# Mutational analysis of a nanobody designed against a DUF2577 domain-containing protein

The target is a DUF2577 domain-containing protein. Its site spans strands and loops and mixes charged side chains with nonpolar patches.

Target sequence: MQNDYNMIANLIKNMAVNAVDATVPVTILTGKVISEAPLQIALDSKMIIPEERIKLTKNTSDWTAEISVDHITENRSGGGGYALFESHNHEYKGRKKFLIHNALKVGDEVWLIRETGGQRFIAFDRVYNPNTGCTTK

Starting nanobody (VHH): QVQLQESGGGLVQPGGSLRLSCAASGFTVGDYSMSWVRQAPGEGREWVSTIRPGSDETYYADSVKGRFTIARDNVKNTLYLLMDSLKSDDTAVYYCARRGDGGSNRLYWGQGTQVTVSS

The predicted pose of the binder on its target:
Amino acid sequence: MQNDYNMIANLIKNMAVNAVDATVPVTILTGKVISEAPLQIALDSKMIIPEERIKLTKNTSDWTAEISVDHITENRSGGGGYALFESHNHEYKGRKKFLIHNALKVGDEVWLIRETGGQRFIAFDRVYNPNTGCTTK
Amino acid sequence: QVQLQESGGGLVQPGGSLRLSCAASGFTVGDYSMSWVRQAPGEGREWVSTIRPGSDETYYADSVKGRFTIARDNVKNTLYLLMDSLKSDDTAVYYCARRGDGGSNRLYWGQGTQVTVSS
């Protein structure tokens, strides 16, 4: 009789878990870029996500930023002998356009969000490892 | 409005050289990542090379590294692929591709040009 209660409780729990899993809930994954055009990202399994199922962000694409700039360069003078000129600086001010080069490259490891339903993925940023650029070897 | 037209393909002997061109209209090639992609008969499309906007930073598939050079001419608005030491495995239709803007993961393609490497 005790085993019958435990069996029923386990069946109900399994039915609830299966119902949730059938919705294909959102999850976070990592993948590796294996092609740039068309864009293809391989998961740790043998699954390859094709370009049409990948959404990009500003962190994973090229885009143009408009930035307000207000800098004054250091004073300097130049020339020698007969070509000497007086000290001056340069002002670099205004709204400037900068092309931000964040497009994914082959070999990049990326964070992915698998959207609910499992049909689409967001490649939202690269996996960042700040301590790998400085080695003793 | 965006149009890409590849040319310069042909028949070449193994070890030979060839230069492909991609004439672009509707945009400036220097403002976008531009790629070469190839497709052999019965196979999927294979990425060959990419050049980044602004800096001329270039990337190559391992299969072509050291043999192929991607370049662009912003005055003529033209992308190039210089192919040296050609092999039979390089036989394919070669396409020029431009990536779309922002979060849209869209490519624009040309019509392709046939490269055949045979003795």
């Amino acid at each position: 009789m005790q085993n019958d209660y435990n069996m029923i409780a386990n069946l109900i729990k399994n039915m609830a878990v299966n119902a949730v899993d059938a919705t294909v809930p959102v999850t976070i994954l990592t993948g590796k870029v294996i092609s740039e055009a068309p864009l293809q990202i391989a998961l740790d399994s043998k699954m390859i996500i094709p370009e049409e199922r990948i959404k990009l962000t500003k962190n994973t694409s090229d885009w143009t930023a408009e930035i307000s700039v207000d800098h004054i360069t250091e004073n300097r003078s130049g020339g020698g002998g007969y070509a000497l000129f007086e000290s001056h600086n340069h002002e670099y001010k205004g709204r400037k356009k900068f092309l931000i080069h964040n497009a994914l490259k082959v070999g990049d490891e990326v964070w992915l969000i698998r959207e609910t339903g499992g049909q689409r993925f967001i490649a939202f940023d690269r996996v960042y490892n700040p301590n790998t650029g400085c080695t003793t070897k | 409005q965006v149009q890409l037209q590849e040319s310069g393909g042909g028949l070449v002997q193994p070890g030979g050289s060839l230069r492909l061109s991609c004439a672009a209209s509707g945009f400036t090639v220097g403002d976008y990542s531009m790629s070469w992609v190839r497709q052999a008969p019965g196979e999927g499309r294979e990425w060959v090379s990419t050049i980044r906007p602004g800096s001329d930073e270039t990337y190559y598939a391992d299969s072509v590294k050291g043999r192929f050079t991607i370049a662009r001419d912003n005055v003529k608005n033209t992308l190039y692929l210089l192919m040296d030491s050609l092999k039979s495995d390089d036989t394919a239709v070669y396409y020029c591709a431009r990536r779309g803007d922002g979060g849209s993961n869209r490519l624009y393609w040309g019509q392709g040009t046939q490269v055949t490497v045979s003795s």

All structures and effects on binding are computed, and none has been tested experimentally. Residues are numbered sequentially along each chain, without an antibody numbering scheme.

Initially, the nanobody's Thr50 and Arg52 (CDR2) and Arg99 (CDR3) converge on target Glu36, while its framework residues Val37, Arg45 and Trp47 cover the neighboring Ala37 and Pro38. Each round mutates the parent sequence, the best design up to that point.

## Round 1: p.Arg52Lys, p.Gly102Tyr, p.Gly103Leu

With p.Arg52Lys in CDR2 and p.Gly102Tyr and p.Gly103Leu in CDR3, predicted affinity is essentially flat, and the parent sequence stays.

Binder Lys52 lacks the arginine's salt bridge to target Glu36 and its hydrogen bond to the Leu104 backbone. Binder position 103 also loses a backbone hydrogen bond to target Leu56. The new Tyr102 lies against target Thr57, Lys58 and Trp63, which may offset these losses.

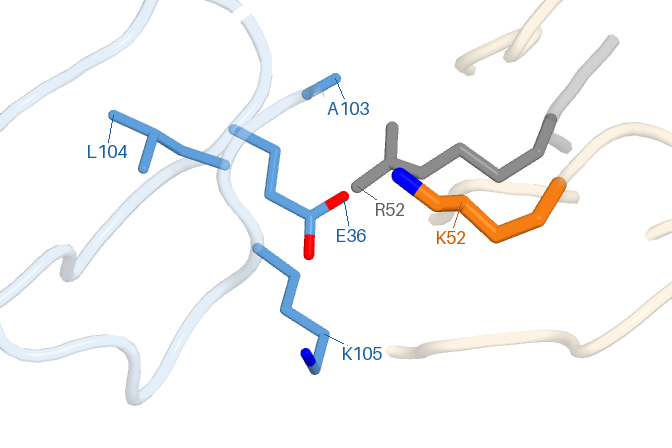
The p.Arg52Lys site, with the old side chain in gray, the new one in orange and target Glu36, Ala103, Leu104 and Lys105 in blue. The close-ups each come from a single predicted structure, whose polar contacts are dashed; the discussion ignores those that don't recur across predictions.

## Round 2: p.Thr50Ala, p.Asp101Leu, p.Asn105Gln

Built from the parent sequence, the variant with p.Thr50Ala (CDR2), p.Asp101Leu and p.Asn105Gln (both CDR3) is the stronger predicted binder and is carried forward.

The pose shifts. Where the aspartate had no stable partner, binder Leu101 meets target Asp62 and Leu99, plausibly replacing an unfavorable charge with nonpolar contact. Binder position 105 moves from target Leu39 and Glu51 to Leu56 and Ser61, while Ala50 gives up the hydrogen bond to target Glu36. No single mutation can take the credit.

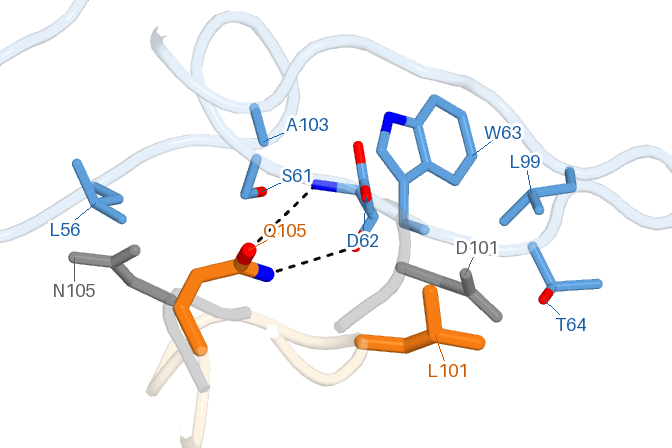
Mutations p.Asn105Gln and p.Asp101Leu near target Leu56, Ser61, Asp62 and Leu99, with the old binder superposed on the new pose.

## Round 3: p.Ser35Arg

The complex bearing p.Ser35Arg in CDR1 is predicted to be far looser than that of the parent sequence, and the mutation is dropped.

Binder Ser35 only grazes target Glu36 and Ala37. With arginine, the nanobody cannot be placed reliably, so contacts offer no explanation. The long side chain may simply lack room.

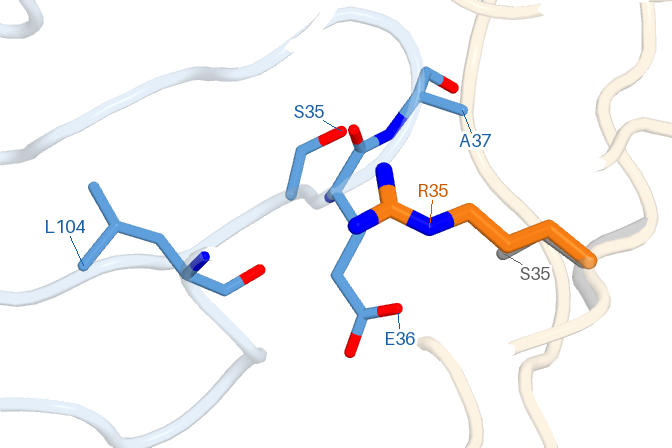
The p.Ser35Arg variant superposed on the earlier pose, beside target Ser35, Glu36, Ala37 and Leu104.

## Round 4: p.Ser55Ile, p.Tyr59Thr

Consider p.Ser55Ile and p.Tyr59Thr, both in CDR2. Computed affinity is raised, and this variant becomes the parent sequence.

Binder Tyr59 only brushes target Val106, whereas Thr59 hydrogen-bonds to target Glu36 and rests against Lys105. Binder Glu57 gains a salt bridge to that lysine. Position 55 has no lasting contact before or after, so the threonine is the likelier contributor, although it is not tested alone.

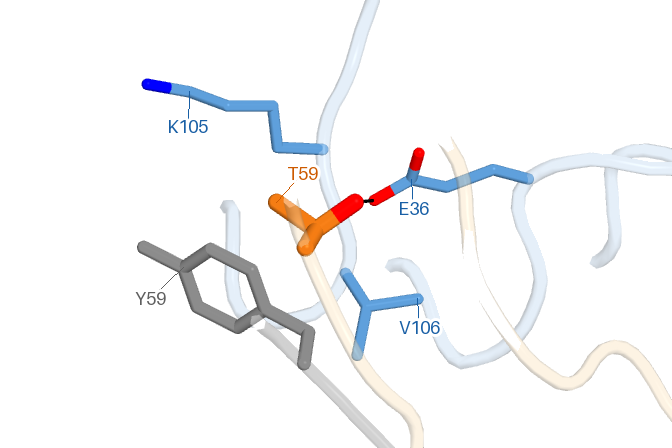
Mutation p.Tyr59Thr with target Glu36, Lys105 and Val106.

## Round 5: p.Pro53Ala, p.Thr59Tyr, p.Leu101Asp

With p.Pro53Ala in CDR2 and the reversions p.Thr59Tyr and p.Leu101Asp, predicted affinity is sharply down. None is kept.

In the parent sequence, Pro53 and Leu101 together cover target Asp62, Leu99 and His101, and Thr59 bonds to target Glu36. The variant has no dependable pose, so the loss of these contacts is only a presumed cause.

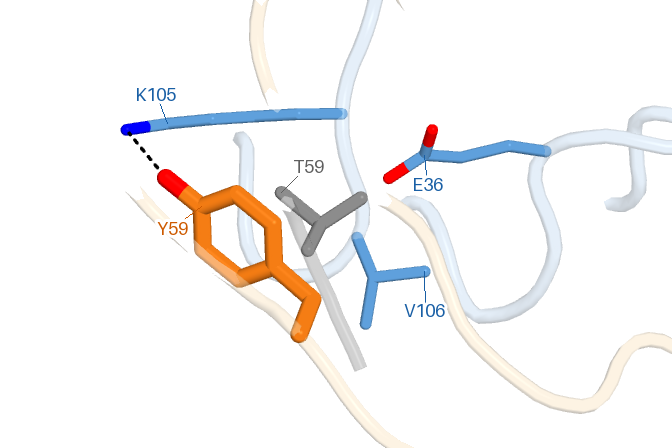
Mutation p.Thr59Tyr with target Glu36, Lys105 and Val106.

## Round 6: p.Ser35Val

The p.Ser35Val variant is a weaker predicted binder than the parent sequence and is set aside.

Valine sits more fully against target Ala37 than serine does, but binder Leu107 loses target Pro38. Together with the arginine result, this suggests that extra bulk at this CDR1 position disturbs the surrounding fit.

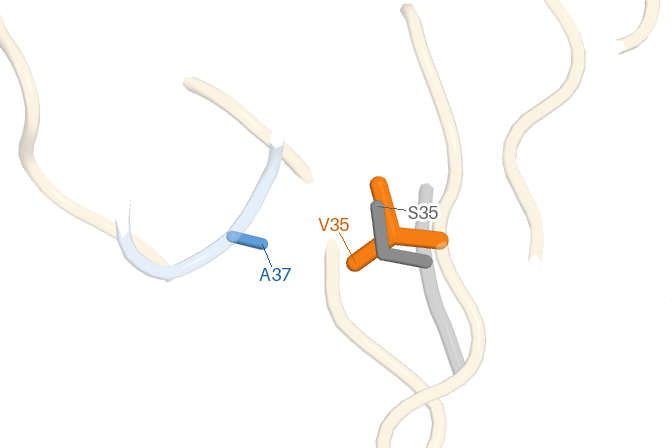
Mutation p.Ser35Val beside target Ala37.

## Round 7: p.Ala50Thr

The complex bearing p.Ala50Thr is expected to be tighter, and the mutation joins the parent sequence.

Alanine scarcely reaches target Glu36, whereas the threonine hydroxyl restores the original hydrogen bond. This apparently outweighs the lost contact between binder Thr59 and target Lys105. It also suggests that round 2 succeeded despite p.Thr50Ala: a favorable combination can conceal a costly member.

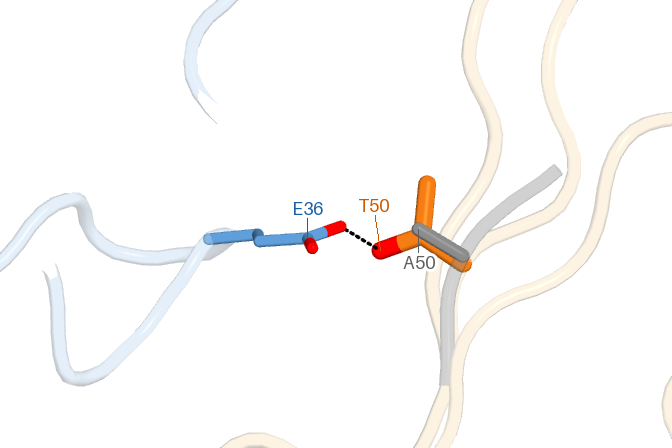
Mutation p.Ala50Thr beside target Glu36.

## Round 8: p.Leu107Ile

Consider p.Leu107Ile in CDR3. Modeled affinity is about unchanged, so leucine stays.

Binder Leu107 lies against target Ala37, Pro38 and Glu51. Isoleucine, of equal size and similarly nonpolar, retains the alanine and proline contacts, which appears sufficient.

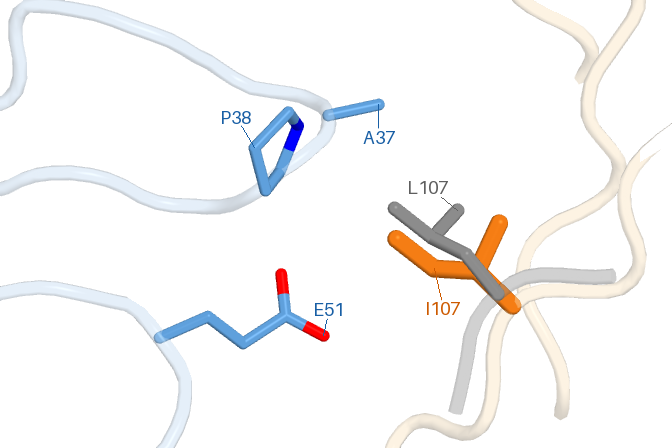
Mutation p.Leu107Ile with target Ala37, Pro38 and Glu51.

## Round 9: p.Leu107Gly

With p.Leu107Gly, predicted affinity falls steeply, and the parent sequence stands.

Glycine has no side chain to cover target Ala37, Pro38 and Glu51. The salt bridges from binder Arg52 to target Glu36 and from binder Arg99 to target Glu51 also disappear. Leucine may therefore steady the wider interface as well as bury nonpolar surface.

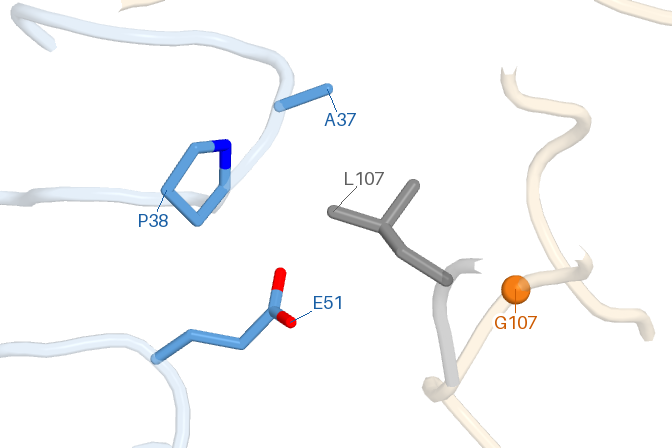
Mutation p.Leu107Gly with target Ala37, Pro38 and Glu51.

## Round 10: p.Gln105Ile, p.Leu107Lys

Derived from the parent sequence, the variant with p.Gln105Ile and p.Leu107Lys is the weaker predicted binder and is not retained.

Binder Ile105 keeps the glutamine's contact with target Leu56 and adds Glu51 and Ile54. Binder Lys107, however, finds no stable partner, and Arg99 loses its salt bridge to target Glu51. A charged residue probably suits the nonpolar patch poorly, although the two effects are not separated.

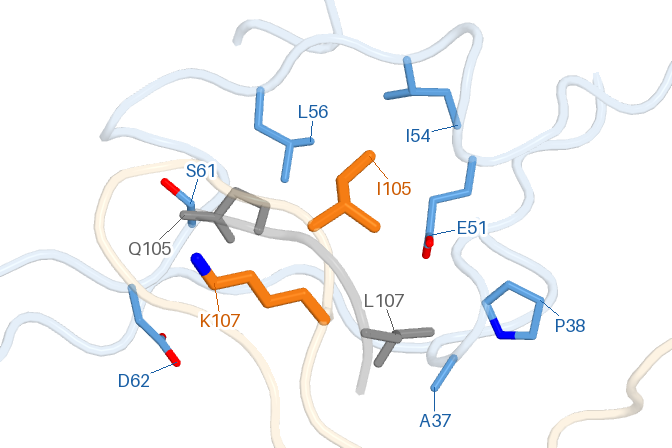
Mutations p.Gln105Ile and p.Leu107Lys near target Ala37, Pro38, Glu51, Ile54 and Leu56.

## Round 11: p.Leu107Met

The complex bearing p.Leu107Met is predicted to be looser, so leucine again remains.

Methionine only skims target Ala37 and Glu51 and leaves Pro38. Nonpolar character alone seems insufficient, and the branched shapes of leucine and isoleucine may fit this patch better than a flexible chain.

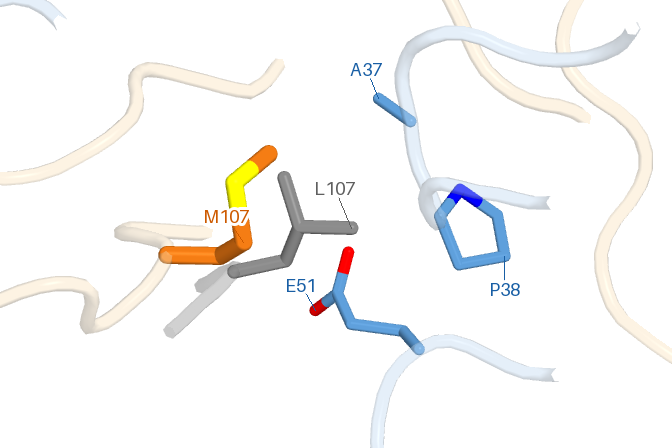
Mutation p.Leu107Met with target Ala37, Pro38 and Glu51.

## Round 12: p.Pro53Glu, p.Arg99Tyr

Consider p.Pro53Glu with p.Arg99Tyr. Computed affinity is greatly lowered, and both are discarded.

Binder Tyr99 keeps the hydrogen bond to the target Glu36 backbone but cannot reproduce the arginine's salt bridge to Glu51. Binder position 53 trades target Leu99 for His101. Removing a positive charge and adding a negative one probably suits this acidic site poorly, but either mutation could dominate.

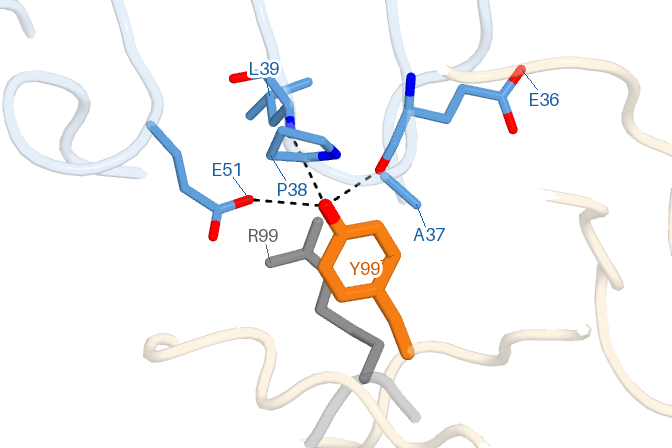
Mutation p.Arg99Tyr with target Glu36, Ala37, Pro38, Leu39 and Glu51.

## Round 13: p.Thr50Tyr

With p.Thr50Tyr, predicted affinity is down by a wide margin, and threonine is kept.

No reliable binding geometry emerges. Both residues carry a hydroxyl, but tyrosine holds it at the end of a large ring that may not fit where threonine bonds to target Glu36.

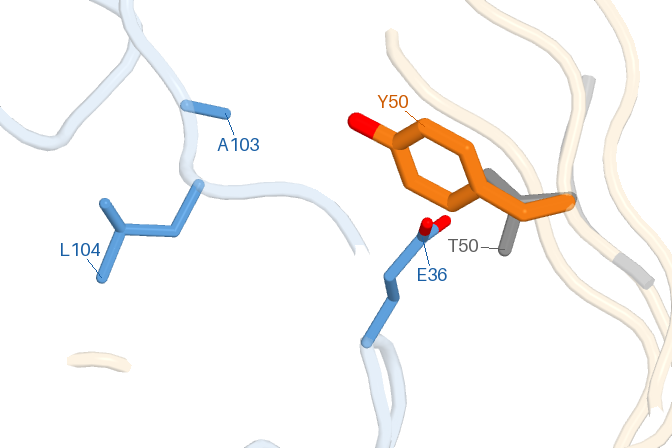
Mutation p.Thr50Tyr with target Glu36, Ala103 and Leu104.

## Round 14: p.Arg52Tyr, p.Pro53Tyr

The variant with p.Arg52Tyr and p.Pro53Tyr is a far weaker predicted binder than the parent sequence, which stays.

Binder Tyr52 hydrogen-bonds to target Glu36 and still touches Lys105, but the salt bridge and the bond to the target Leu104 backbone are gone. Binder Tyr53 meets target His101 instead of Leu99. Lost charge pairing and the bulk of adjacent rings may both contribute.

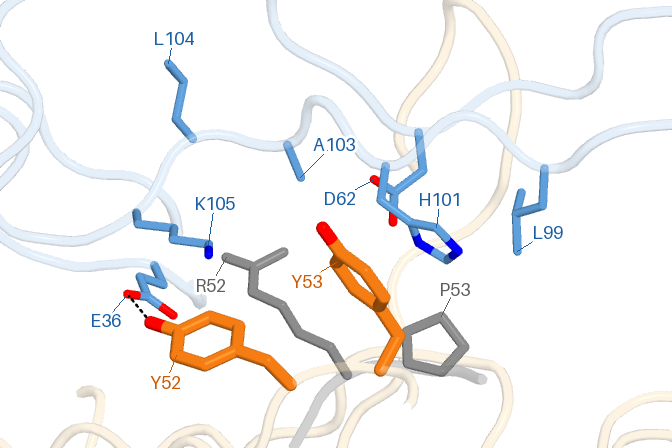
Mutations p.Arg52Tyr and p.Pro53Tyr near target Glu36, Leu99, His101, Leu104 and Lys105.

## Round 15: p.Ser104Asp

The complex bearing p.Ser104Asp in CDR3 is predicted to be tighter, and this variant becomes the parent sequence.

Neither serine nor aspartate makes a persistent contact with the target, so contacts do not explain the gain. An effect on loop conformation is possible but speculative.

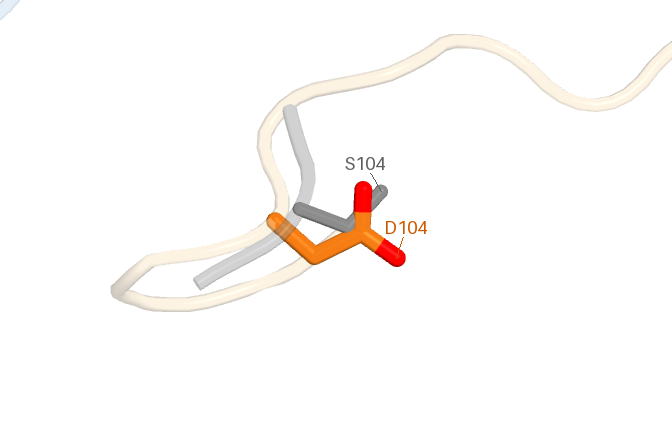
Mutation p.Ser104Asp, with no target residue near enough to draw.

## Round 16: p.Arg52Tyr, p.Arg99Trp

Consider p.Arg52Tyr with p.Arg99Trp. Modeled affinity is much lower, and neither is adopted.

The nanobody takes a different pose, with its Tyr52 on target Asp21 and its Trp99 on target Ala19 and Ala22. Neutral rings cannot form the arginines' salt bridges to target Glu36 and Glu51, which probably help hold the binder at its site.

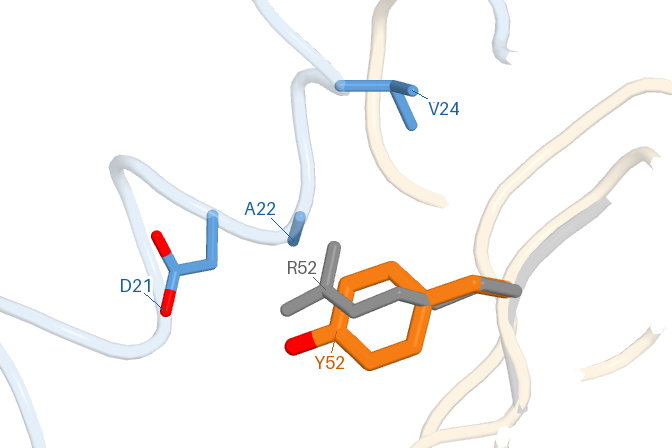
Mutation p.Arg52Tyr near target Asp21, Ala22 and Val24, with the old binder superposed on the new pose.

## Round 17: p.Pro53Met, p.Leu101Tyr

With p.Pro53Met and p.Leu101Tyr, predicted affinity is roughly level, and the parent sequence is retained.

Binder Met53 keeps target Leu99 and exchanges His101 for Asp62. Binder Tyr101 keeps target Asp62 but loses Leu99, and binder Gln105 releases target Leu56 and Ser61. This region seems to tolerate another pair of uncharged, largely nonpolar residues without benefiting from it.

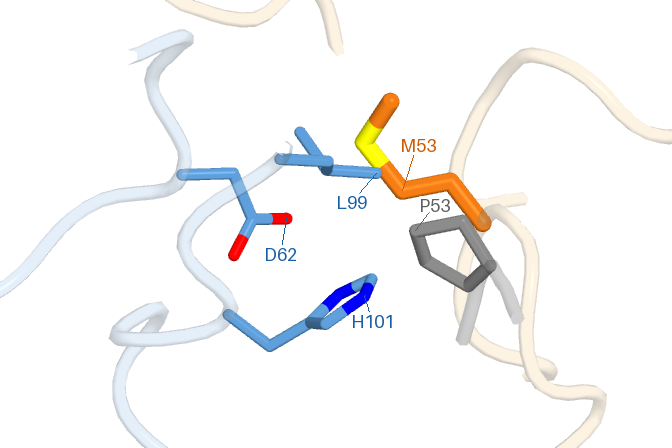
Mutation p.Pro53Met with target Asp62, Leu99 and His101.

## Round 18: p.Arg52Glu

Built from the parent sequence, the p.Arg52Glu variant is the weaker predicted binder and is dropped.

Reversing the charge removes the bonds to target Glu36 and Leu104 and places a carboxylate near target Asp62. Binder Glu52 forms a salt bridge with target Lys105, but binder Glu57 loses its own, so the new pairing probably compensates little.

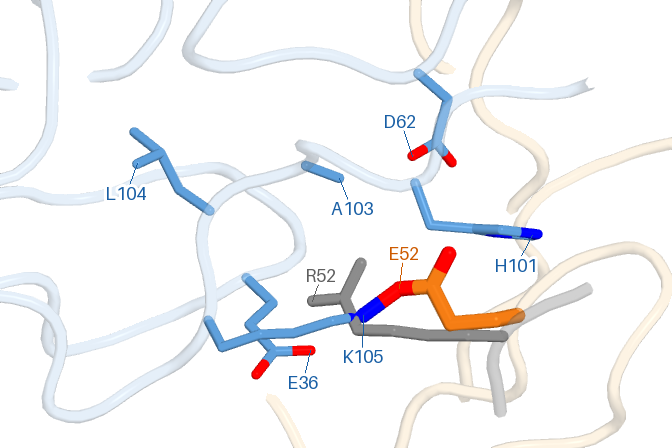
Mutation p.Arg52Glu near target Glu36, Asp62, Leu104 and Lys105.

## Final design: p.Ser55Ile, p.Tyr59Thr, p.Asp101Leu, p.Ser104Asp, p.Asn105Gln

The best design overall comes from round 15. It is predicted to bind far better than the starting nanobody, although its interface is modeled with only moderate confidence.

Final sequence: QVQLQESGGGLVQPGGSLRLSCAASGFTVGDYSMSWVRQAPGEGREWVSTIRPGIDETTYADSVKGRFTIARDNVKNTLYLLMDSLKSDDTAVYYCARRGLGGDQRLYWGQGTQVTVSS

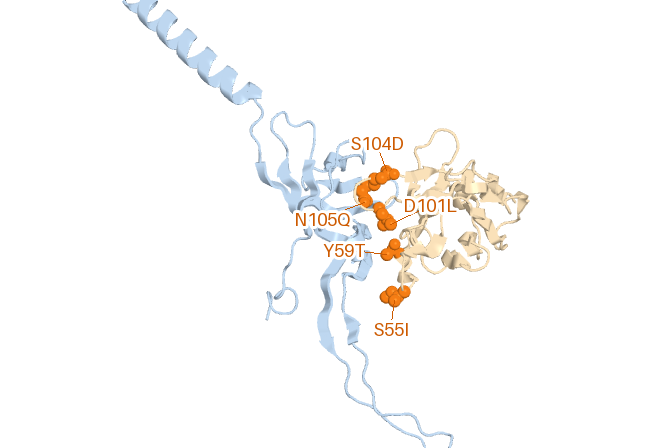
The final complex, with the target in pale blue, the binder in pale orange and side chains that differ from the start as orange spheres.

## What the predictions favor

The predictions favor positive charge and hydrogen-bond donors facing the target's glutamates. Binder Arg52 and Arg99 pair with target Glu36 and Glu51, respectively, and the compact hydroxyl side chains of binder Thr50 and Thr59 also bond to Glu36. Binder Glu57 complements target Lys105.

Around this polar core, they favor well-fitted nonpolar contacts. Leucine or isoleucine at binder position 107 covers target Ala37 and Pro38, alongside framework Val37 and Trp47. Uncharged residues such as binder Pro53 and Leu101 suit the surface around target Leu99, and binder Gln105 lies against target Leu56 and Ser61. Aspartate is preferred to serine at binder position 104 for reasons the contacts do not reveal.

On the binder, the predictions argue against enlarging Ser35, placing alanine or tyrosine at position 50, and using glycine or methionine at position 107, and probably lysine as well. They also disfavor reversing the charge at position 52 and, in every combination tried, replacing Arg52 or Arg99 with an aromatic residue.